Substitutions in a minibinder against a DUF5675 domain

The target is a DUF5675 domain-containing protein from Bacteroidota.

Target sequence: MKLELIRTYFPNGTNGTIFLNGKILCYSIELPWHNNLSRISCIPEGTYELRKRYSPKYKWHLLLNNVPNRQLILIHVANDAKKELKGCIAPVSLLTAEGKGLESRIALKKINAIVFPELDQNKSRTPPSTSGTITSFLTIKS

Starting minibinder sequence: MPLTRQAKRKIRERLAAMTPEQRRQLREGAAEVRRMRRAGLSFAQILARLDREADRNPVYDVLALFVEGWDNGVLTEAEFDELIREAAR

The two are predicted to dock like this:
Amino acid sequence: MKLELIRTYFPNGTNGTIFLNGKILCYSIELPWHNNLSRISCIPEGTYELRKRYSPKYKWHLLLNNVPNRQLILIHVANDAKKELKGCIAPVSLLTAEGKGLESRIALKKINAIVFPELDQNKSRTPPSTSGTITSFLTIKS
Amino acid sequence: MPLTRQAKRKIRERLAAMTPEQRRQLREGAAEVRRMRRAGLSFAQILARLDREADRNPVYDVLALFVEGWDNGVLTEAEFDELIREAAR
């Protein structure tokens, strides 16, 4: 599968459209771009491997792997990027303003329903990432 | 055309798709939201509670959308109340 996040940068937030195989899946909100500064900025453009991760707060969720100089960049719910995000990406069903949207929970469910099965099919007693193994990526660009 | 107008249209589409039983449940849930607000709970705390209910009953997804619209400034408090009154018809 091919997941792409196409961004538009604004002073008060970064809005995006998430495409699955070239078709709109949902939208996104992130913090404004501030030179990748921790807790202030959205992350750099690029292609990131998605990994399934568990935590008590978010239960099963998606982690972006190997983000330059950042840790724990997740895809999780938020409707207001400035209030709720420290660099993570929040999917939304619709955008309402710079860095704001609605129905983040529903949009997150759509993304997880597509990505989790792909990552789960790589789950075995052997490590994933062999030739012929399907790996899920998110490409972020503008 | 404007994002706010599109959001209000989507909110009303969700309401129009509900059955009479779902509308009754929505009104009961809205009364609970008002009680939580009077008790001092933040919108974030209220939405977290609605999120826990939504896995069992999709009416709570619609209620969360209305509350999110209120919190996010898409809906005024009066517009939130009017949507709940419309659900009573």

Every structure and binding outcome described here is a computed prediction, and none comes from an experiment.

1. Q: What happens when the binder takes A7K in helix 1 and D61F in helix 4? A: The variant is predicted to bind far worse, and no reliable pose emerges. Ala7 lies at the edge of the target's Leu94, Thr96 and Leu102, where lysine may be too long. Asp61 forms a salt bridge with target Arg105 and rests against Ile106, and phenylalanine cannot supply that charge. Either substitution could be responsible.

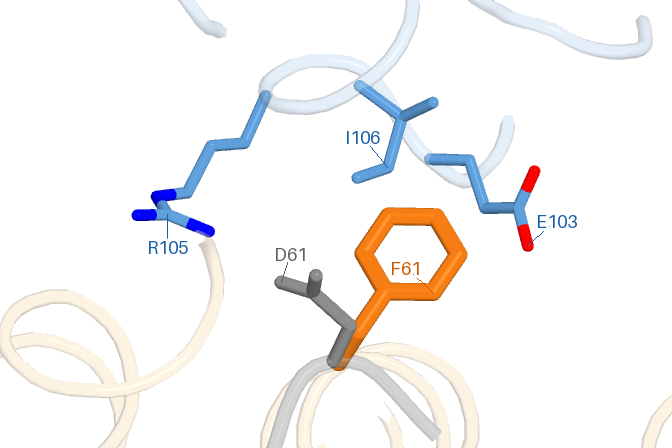
D61F overlaid on the parent's pose near target Glu103, Arg105 and Ile106, with the old side chain gray, the new one orange and target residues blue. Each close-up shows one of several predicted models, with close polar atoms joined by dashes; the text goes by what most predictions agree on, which may be fewer bonds.

2. Q: How does E68D, one carbon shorter in helix 4, compare with the starting sequence? A: It underperforms badly in silico and has no dependable pose. Glu68 lies against the target's Asn79 and hydrogen bonds to both that residue and the backbone of Glu103. Aspartate keeps the charge, so the likely problem is reach.

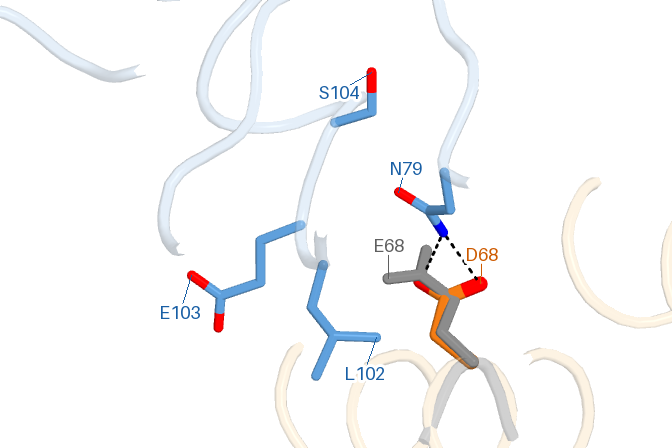
E68D beside target Asn79, Leu102, Glu103 and Ser104.

3. Q: What does K10G do in helix 1? A: This variant is expected to be a much stronger binder, and it becomes the parent sequence. Lys10 leans on the target's Leu94, which glycine only grazes, but the binder's Leu65 now packs against that leucine. Removing the lysine may let the two leucines settle together, a favorable pairing of nonpolar side chains.

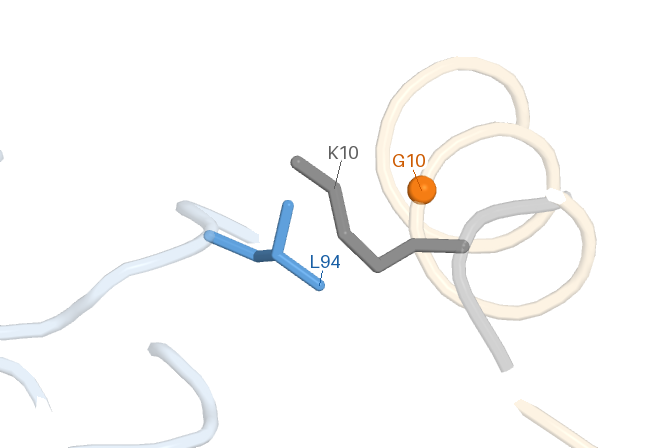
K10G next to target Leu94.

4. Q: What follows from D51N, which trades an acid for its amide in helix 3? A: The substitution is predicted to be very harmful. Asp51 lies against the target's Arg105 and shares a backbone hydrogen bond with it, whereas Asn51 keeps only the packing. The binder's Leu65 also loses target Leu94. These two losses may account for the drop in this sequence.

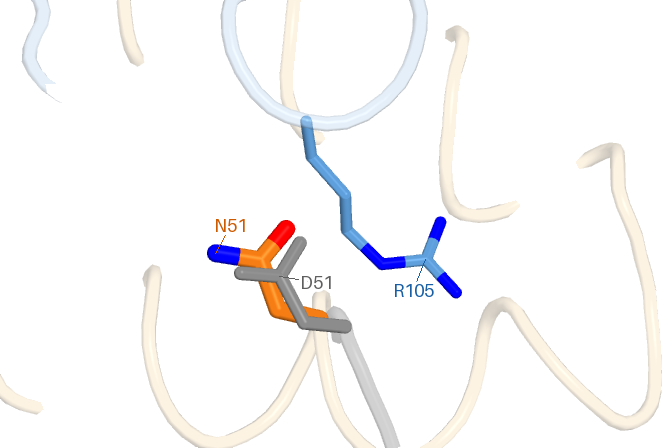
D51N next to target Arg105.

5. Q: How does the binder fare with I11Y in helix 1 and A54K in helix 3? A: It is expected to be a far weaker binder, with no trustworthy placement on the target. Ile11 just brushes the target's Leu94 and Leu102, and Ala54 just brushes Arg105. Tyrosine might crowd the leucines, and lysine might repel the arginine, but the two effects cannot be separated.

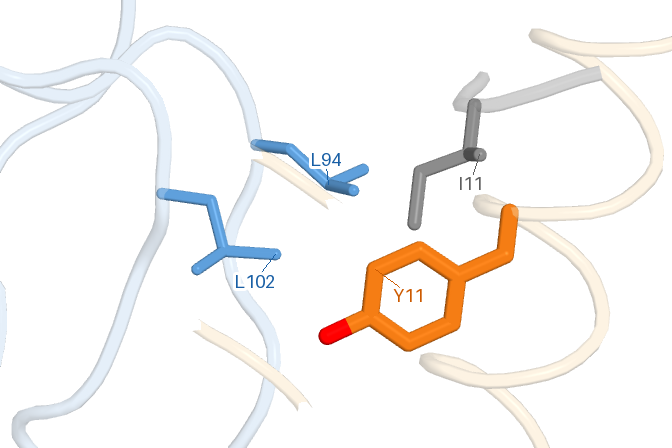
I11Y near target Leu94 and Leu102.

6. Q: What comes of two conservative substitutions, T4S in helix 1 and D61E in helix 4? A: The pair is predicted to bind worse. Ser4, like Thr4, makes only glancing contact with the target's Thr96. Glu61 still sits against target Ile106 but lacks the salt bridge that Asp61 makes to Arg105. The longer acid may misplace its charge, although T4S could also contribute.

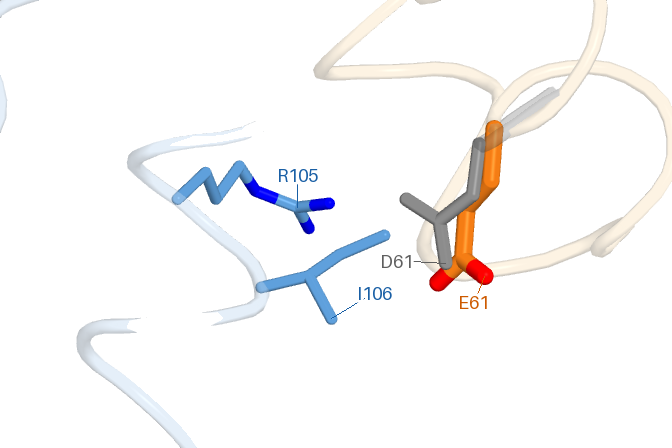
D61E beside target Arg105 and Ile106.

7. Q: What is the effect of L65M in helix 4? A: In silico, the variant underperforms the parent sequence by a wide margin. Leu65 contacts the target's Leu94, Leu102 and Glu103, and Met65 holds only Glu103. Elsewhere, binder Ile11 gains contact with target Leu102, Asp51 a salt bridge to Arg105, and Glu68 packing against Asn79. In this setting, those gains apparently do not offset position 65 losing both leucines.

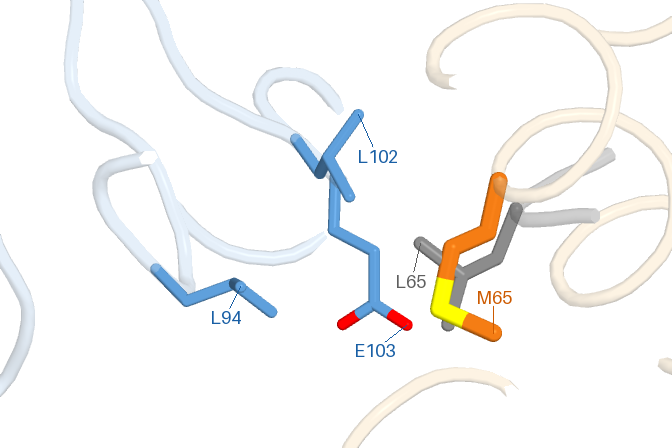
L65M with target Leu94, Leu102 and Glu103.

8. Q: What about L3E in helix 1 together with L65Y in helix 4? A: The combination is predicted to be highly harmful, and its pose is uncertain. Leu3 lies along the target strand at Leu95, Thr96 and Ala97, while Leu65 covers target Leu94, Leu102 and Glu103. A charge may suit the first, largely nonpolar surface poorly, and a large ring may not fit the second.

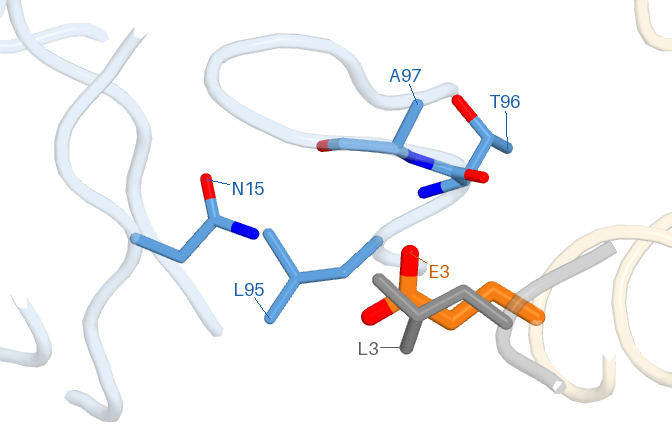
L3E near target Asn15, Leu95, Thr96 and Ala97.

9. Q: How do I11V in helix 1 and L65D in helix 4 affect the design? A: Binding is predicted to be far worse, and the model finds no convincing arrangement. Valine trims a side chain that only skims the target's Leu94 and Leu102. Aspartate replaces a leucine packed against those same residues and would put a negative charge near target Glu103. L65D is the likelier culprit on chemical grounds, though it is not tested alone.

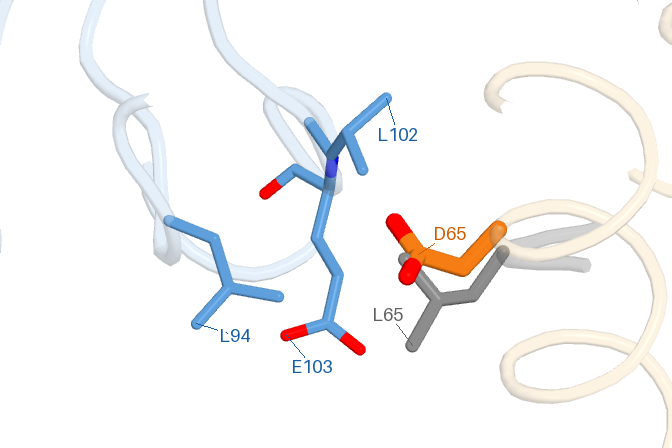
L65D superimposed on the parent's pose, with target Leu94, Leu102 and Glu103.

10. Q: What results from two new glutamates, R14E in helix 1 and A54E in helix 3? A: A much weaker binder is expected, one that cannot be placed with confidence. Arg14 forms a salt bridge with the target's Glu103, so reversing its charge probably turns attraction into repulsion. Ala54 lightly touches target Arg105, where an acid could in principle pair, but any such benefit is hidden here.

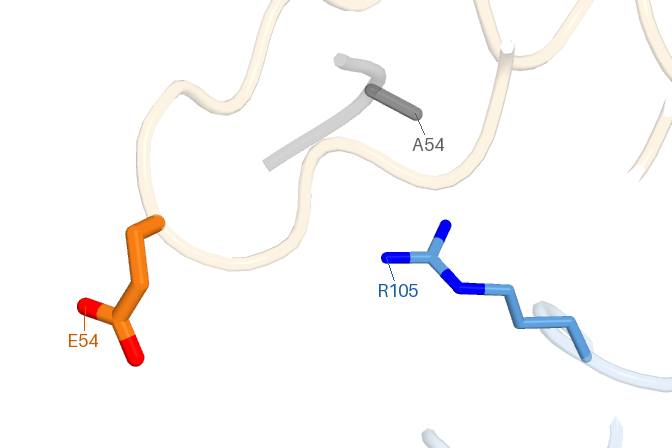
A54E overlaid on the parent's pose beside target Arg105.

11. Q: What if the binder carries R14Q in helix 1 and N72D in helix 4? A: This variant falls far short of the parent sequence in silico and yields no reliable pose. Neutral glutamine cannot reproduce the salt bridge from Arg14 to the target's Glu103. Asn72 rests on target Leu102, where a charged aspartate may be costly to bury. Both replacements for Arg14 accompany large drops, but each comes with a second substitution.

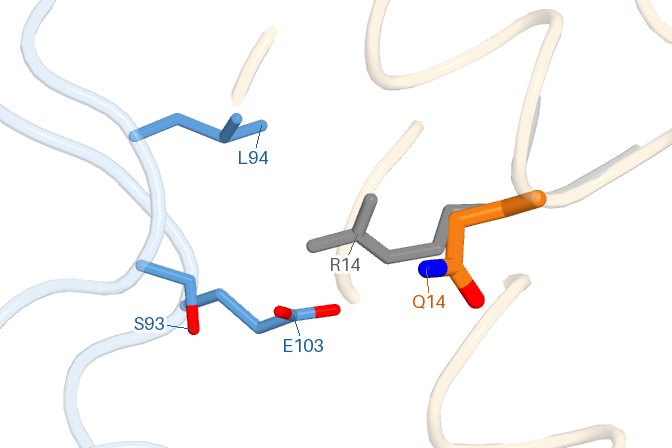
R14Q superimposed on the parent's pose near target Ser93, Leu94 and Glu103.

12. Q: Where do D55N in helix 3 and V74I in a loop leave the design? A: Together they are predicted to be very harmful. Asp55 makes salt bridges to the target's Arg105 and Lys109, which Asn55 scarcely reaches. Ile74 contacts target Thr96 just as Val74 does, and binder Asp51 picks up a salt bridge to Arg105. The lost charge at 55 is the more plausible cause, though V74I cannot be cleared.

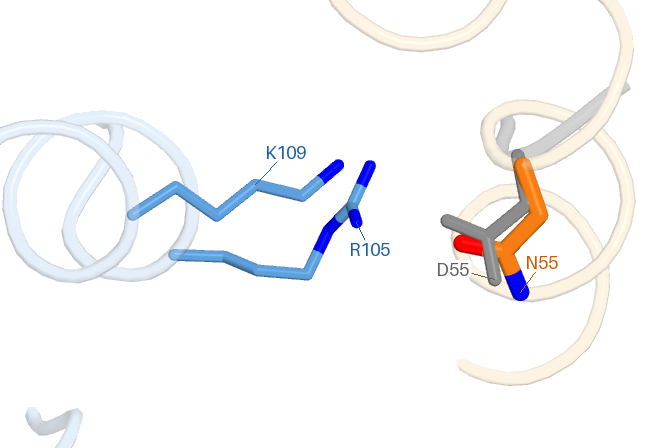
D55N with target Arg105 and Lys109.

13. Q: How does helix 4 respond to L65R plus E68V? A: The variant is predicted to bind much worse and has no well-defined pose. Arginine brings a charge to the spot where Leu65 meets the target's Leu94 and Leu102. Valine has no polar group to replace the hydrogen bonds from Glu68 to target Asn79 and the Glu103 backbone. Either change might be enough.

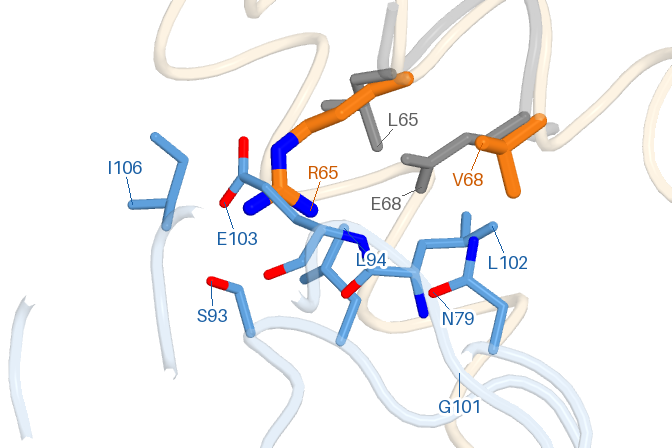
L65R and E68V overlaid on the parent's pose among target Asn79, Ser93, Leu94, Gly101, Leu102, Glu103 and Ile106.

14. Q: What do L3R in helix 1 and A39Q in helix 2 bring? A: They give what is expected to be a far weaker binder. Arg3 keeps the contacts of Leu3 with the target's Leu95, Thr96 and Ala97, and neither Ala39 nor Gln39 touches the target consistently. The contacts do not explain this result, though a charge on that strand could be unfavorable.

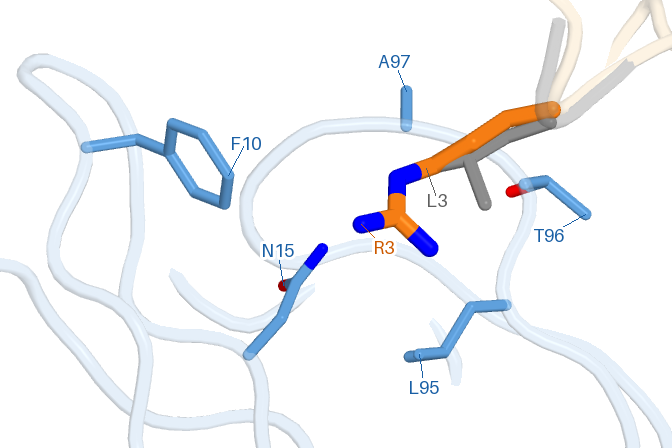
L3R near target Phe10, Asn15, Leu95, Thr96 and Ala97.

15. Q: What does I11M do on its own in helix 1? A: It underperforms in silico. Ile11 grazes the target's Leu94 and Leu102, while Met11 grazes only Leu102, and binder Leu65 loses its contact with target Glu103. The branched isoleucine may help position its neighbors in a way that flexible methionine does not.

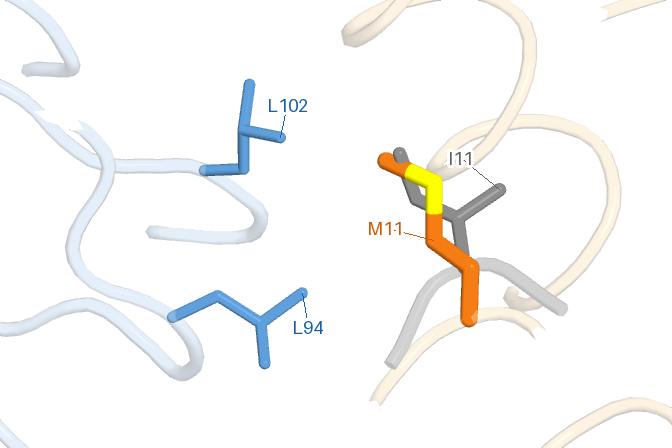
I11M beside target Leu94 and Leu102.

16. Q: What is the outcome of E68Y with N72V, one turn apart in helix 4? A: The pair is predicted to be severely harmful, leaving the pose unresolved. Tyrosine is unlikely to reproduce the hydrogen bonds from Glu68 to the target's Asn79 and Glu103 backbone. Valine changes the shape and polarity that Asn72 presents to target Leu102. The drop fits a need for glutamate at 68, but only E68D tests that position alone.

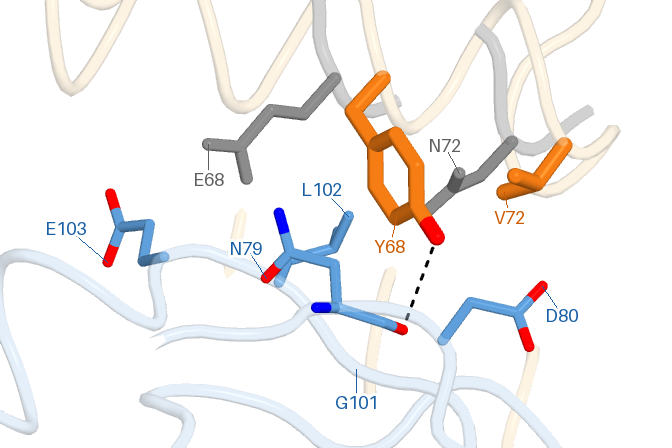
E68Y and N72V near target Asn79, Asp80, Gly101, Leu102 and Glu103.

17. Q: What happens with M1N at the N-terminus combined with D51N in helix 3? A: The variant is predicted to bind better and becomes the parent sequence. Met1 has no steady target contact, while Asn1 lightly touches Thr96. Asn51 again stays against target Arg105 without the backbone hydrogen bond, but this time binder Leu65 keeps target Leu94. Only M1N distinguishes this from variant 4, so it accounts for the reversal, although its faint contact hardly explains why.

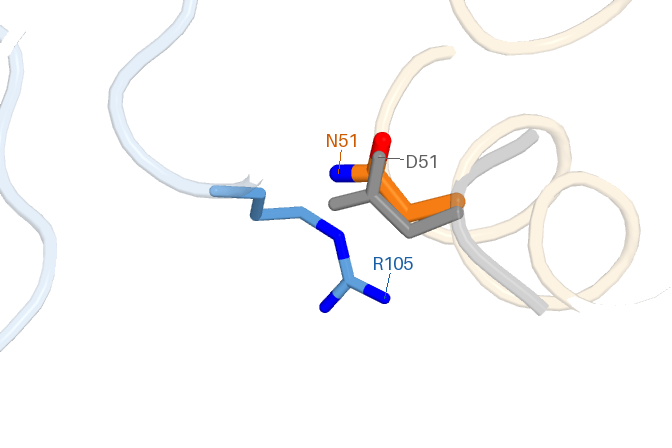
D51N beside target Arg105.

18. Q: How do G10R in helix 1 and L65M in helix 4 act on this parent sequence? A: The variant outperforms it in silico and is carried forward. Arg10 packs against the target's Leu94, which Gly10 only skims, while Met65 gives up Leu94 and keeps Leu102 and Glu103. Binder Ile11 gains contact with target Leu102, Ala54 with Arg105, and Asn51 a backbone hydrogen bond to Arg105. Binder Leu3 loses target Leu95 and Ala97, and Asp55 loses its salt bridge to Lys109. Arg10 may cover the leucine that methionine leaves, which would explain the contrast with variant 7, but the two also differ at positions 1 and 51.

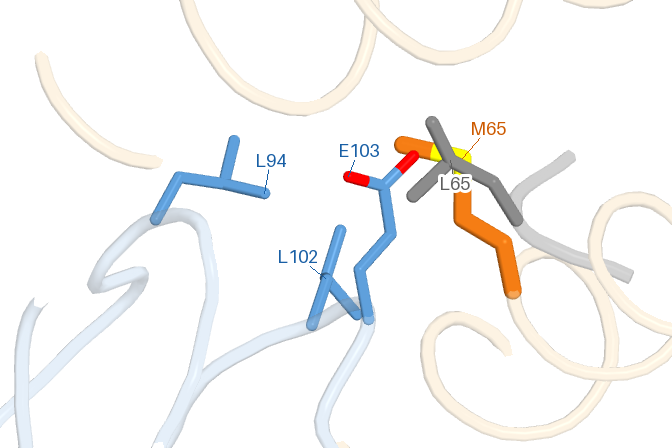
L65M alongside target Leu94, Leu102 and Glu103.

Variant 18 is the best design overall. It differs from the start by M1N, K10R, D51N and L65M, has a confidently modelled interface, and is expected to be a much stronger binder.

Final sequence: NPLTRQAKRRIRERLAAMTPEQRRQLREGAAEVRRMRRAGLSFAQILARLNREADRNPVYDVLAMFVEGWDNGVLTEAEFDELIREAAR

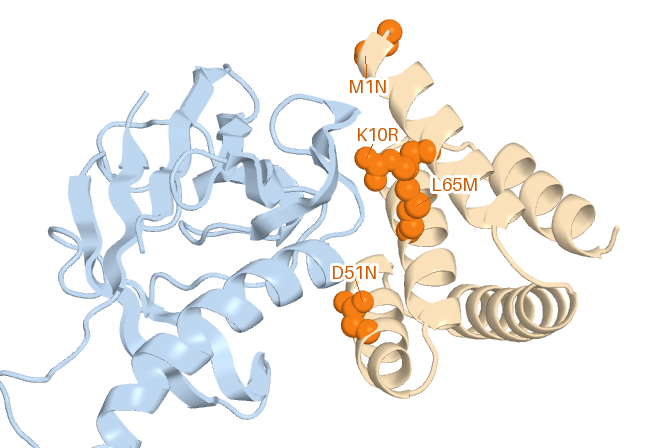
The final complex, with the target pale blue, the binder pale orange and side chains that differ from the start as orange spheres.

So what does this target want from a binder? The predictions favor nonpolar cover for its Leu94 and Leu102, supplied in the final design by Ile11, Met65 and probably the hydrocarbon stem of Arg10. Positions 10 and 65 appear linked, with glycine suiting leucine and arginine suiting methionine. Binder Leu3 and Val74 add contact with target Thr96.

Around this patch, the predictions favor matched charges: binder Arg14 for target Glu103, and Asp55 and Asp61 for Arg105. Ala54 and Asn51 also meet that arginine, though Asn51 is favored only in sequences carrying Asn1. The clearest polar preference is a full-length glutamate at 68, reaching the backbone of target Glu103 and Ser104. Nearby, binder Asn72 hydrogen bonds to target Asn79 and the Gly101 backbone, and Asp71, which is never varied, pairs with Lys83 and Asn79 while sitting close to the like charge of Glu84.

The predictions disfavor shortening Glu68 or putting methionine at 11. With less certainty, since these substitutions come in pairs, they also disfavor charges at 3 or 65, aromatic rings at 11, 65 or 68, and replacing Arg14, Asp55 or Asp61.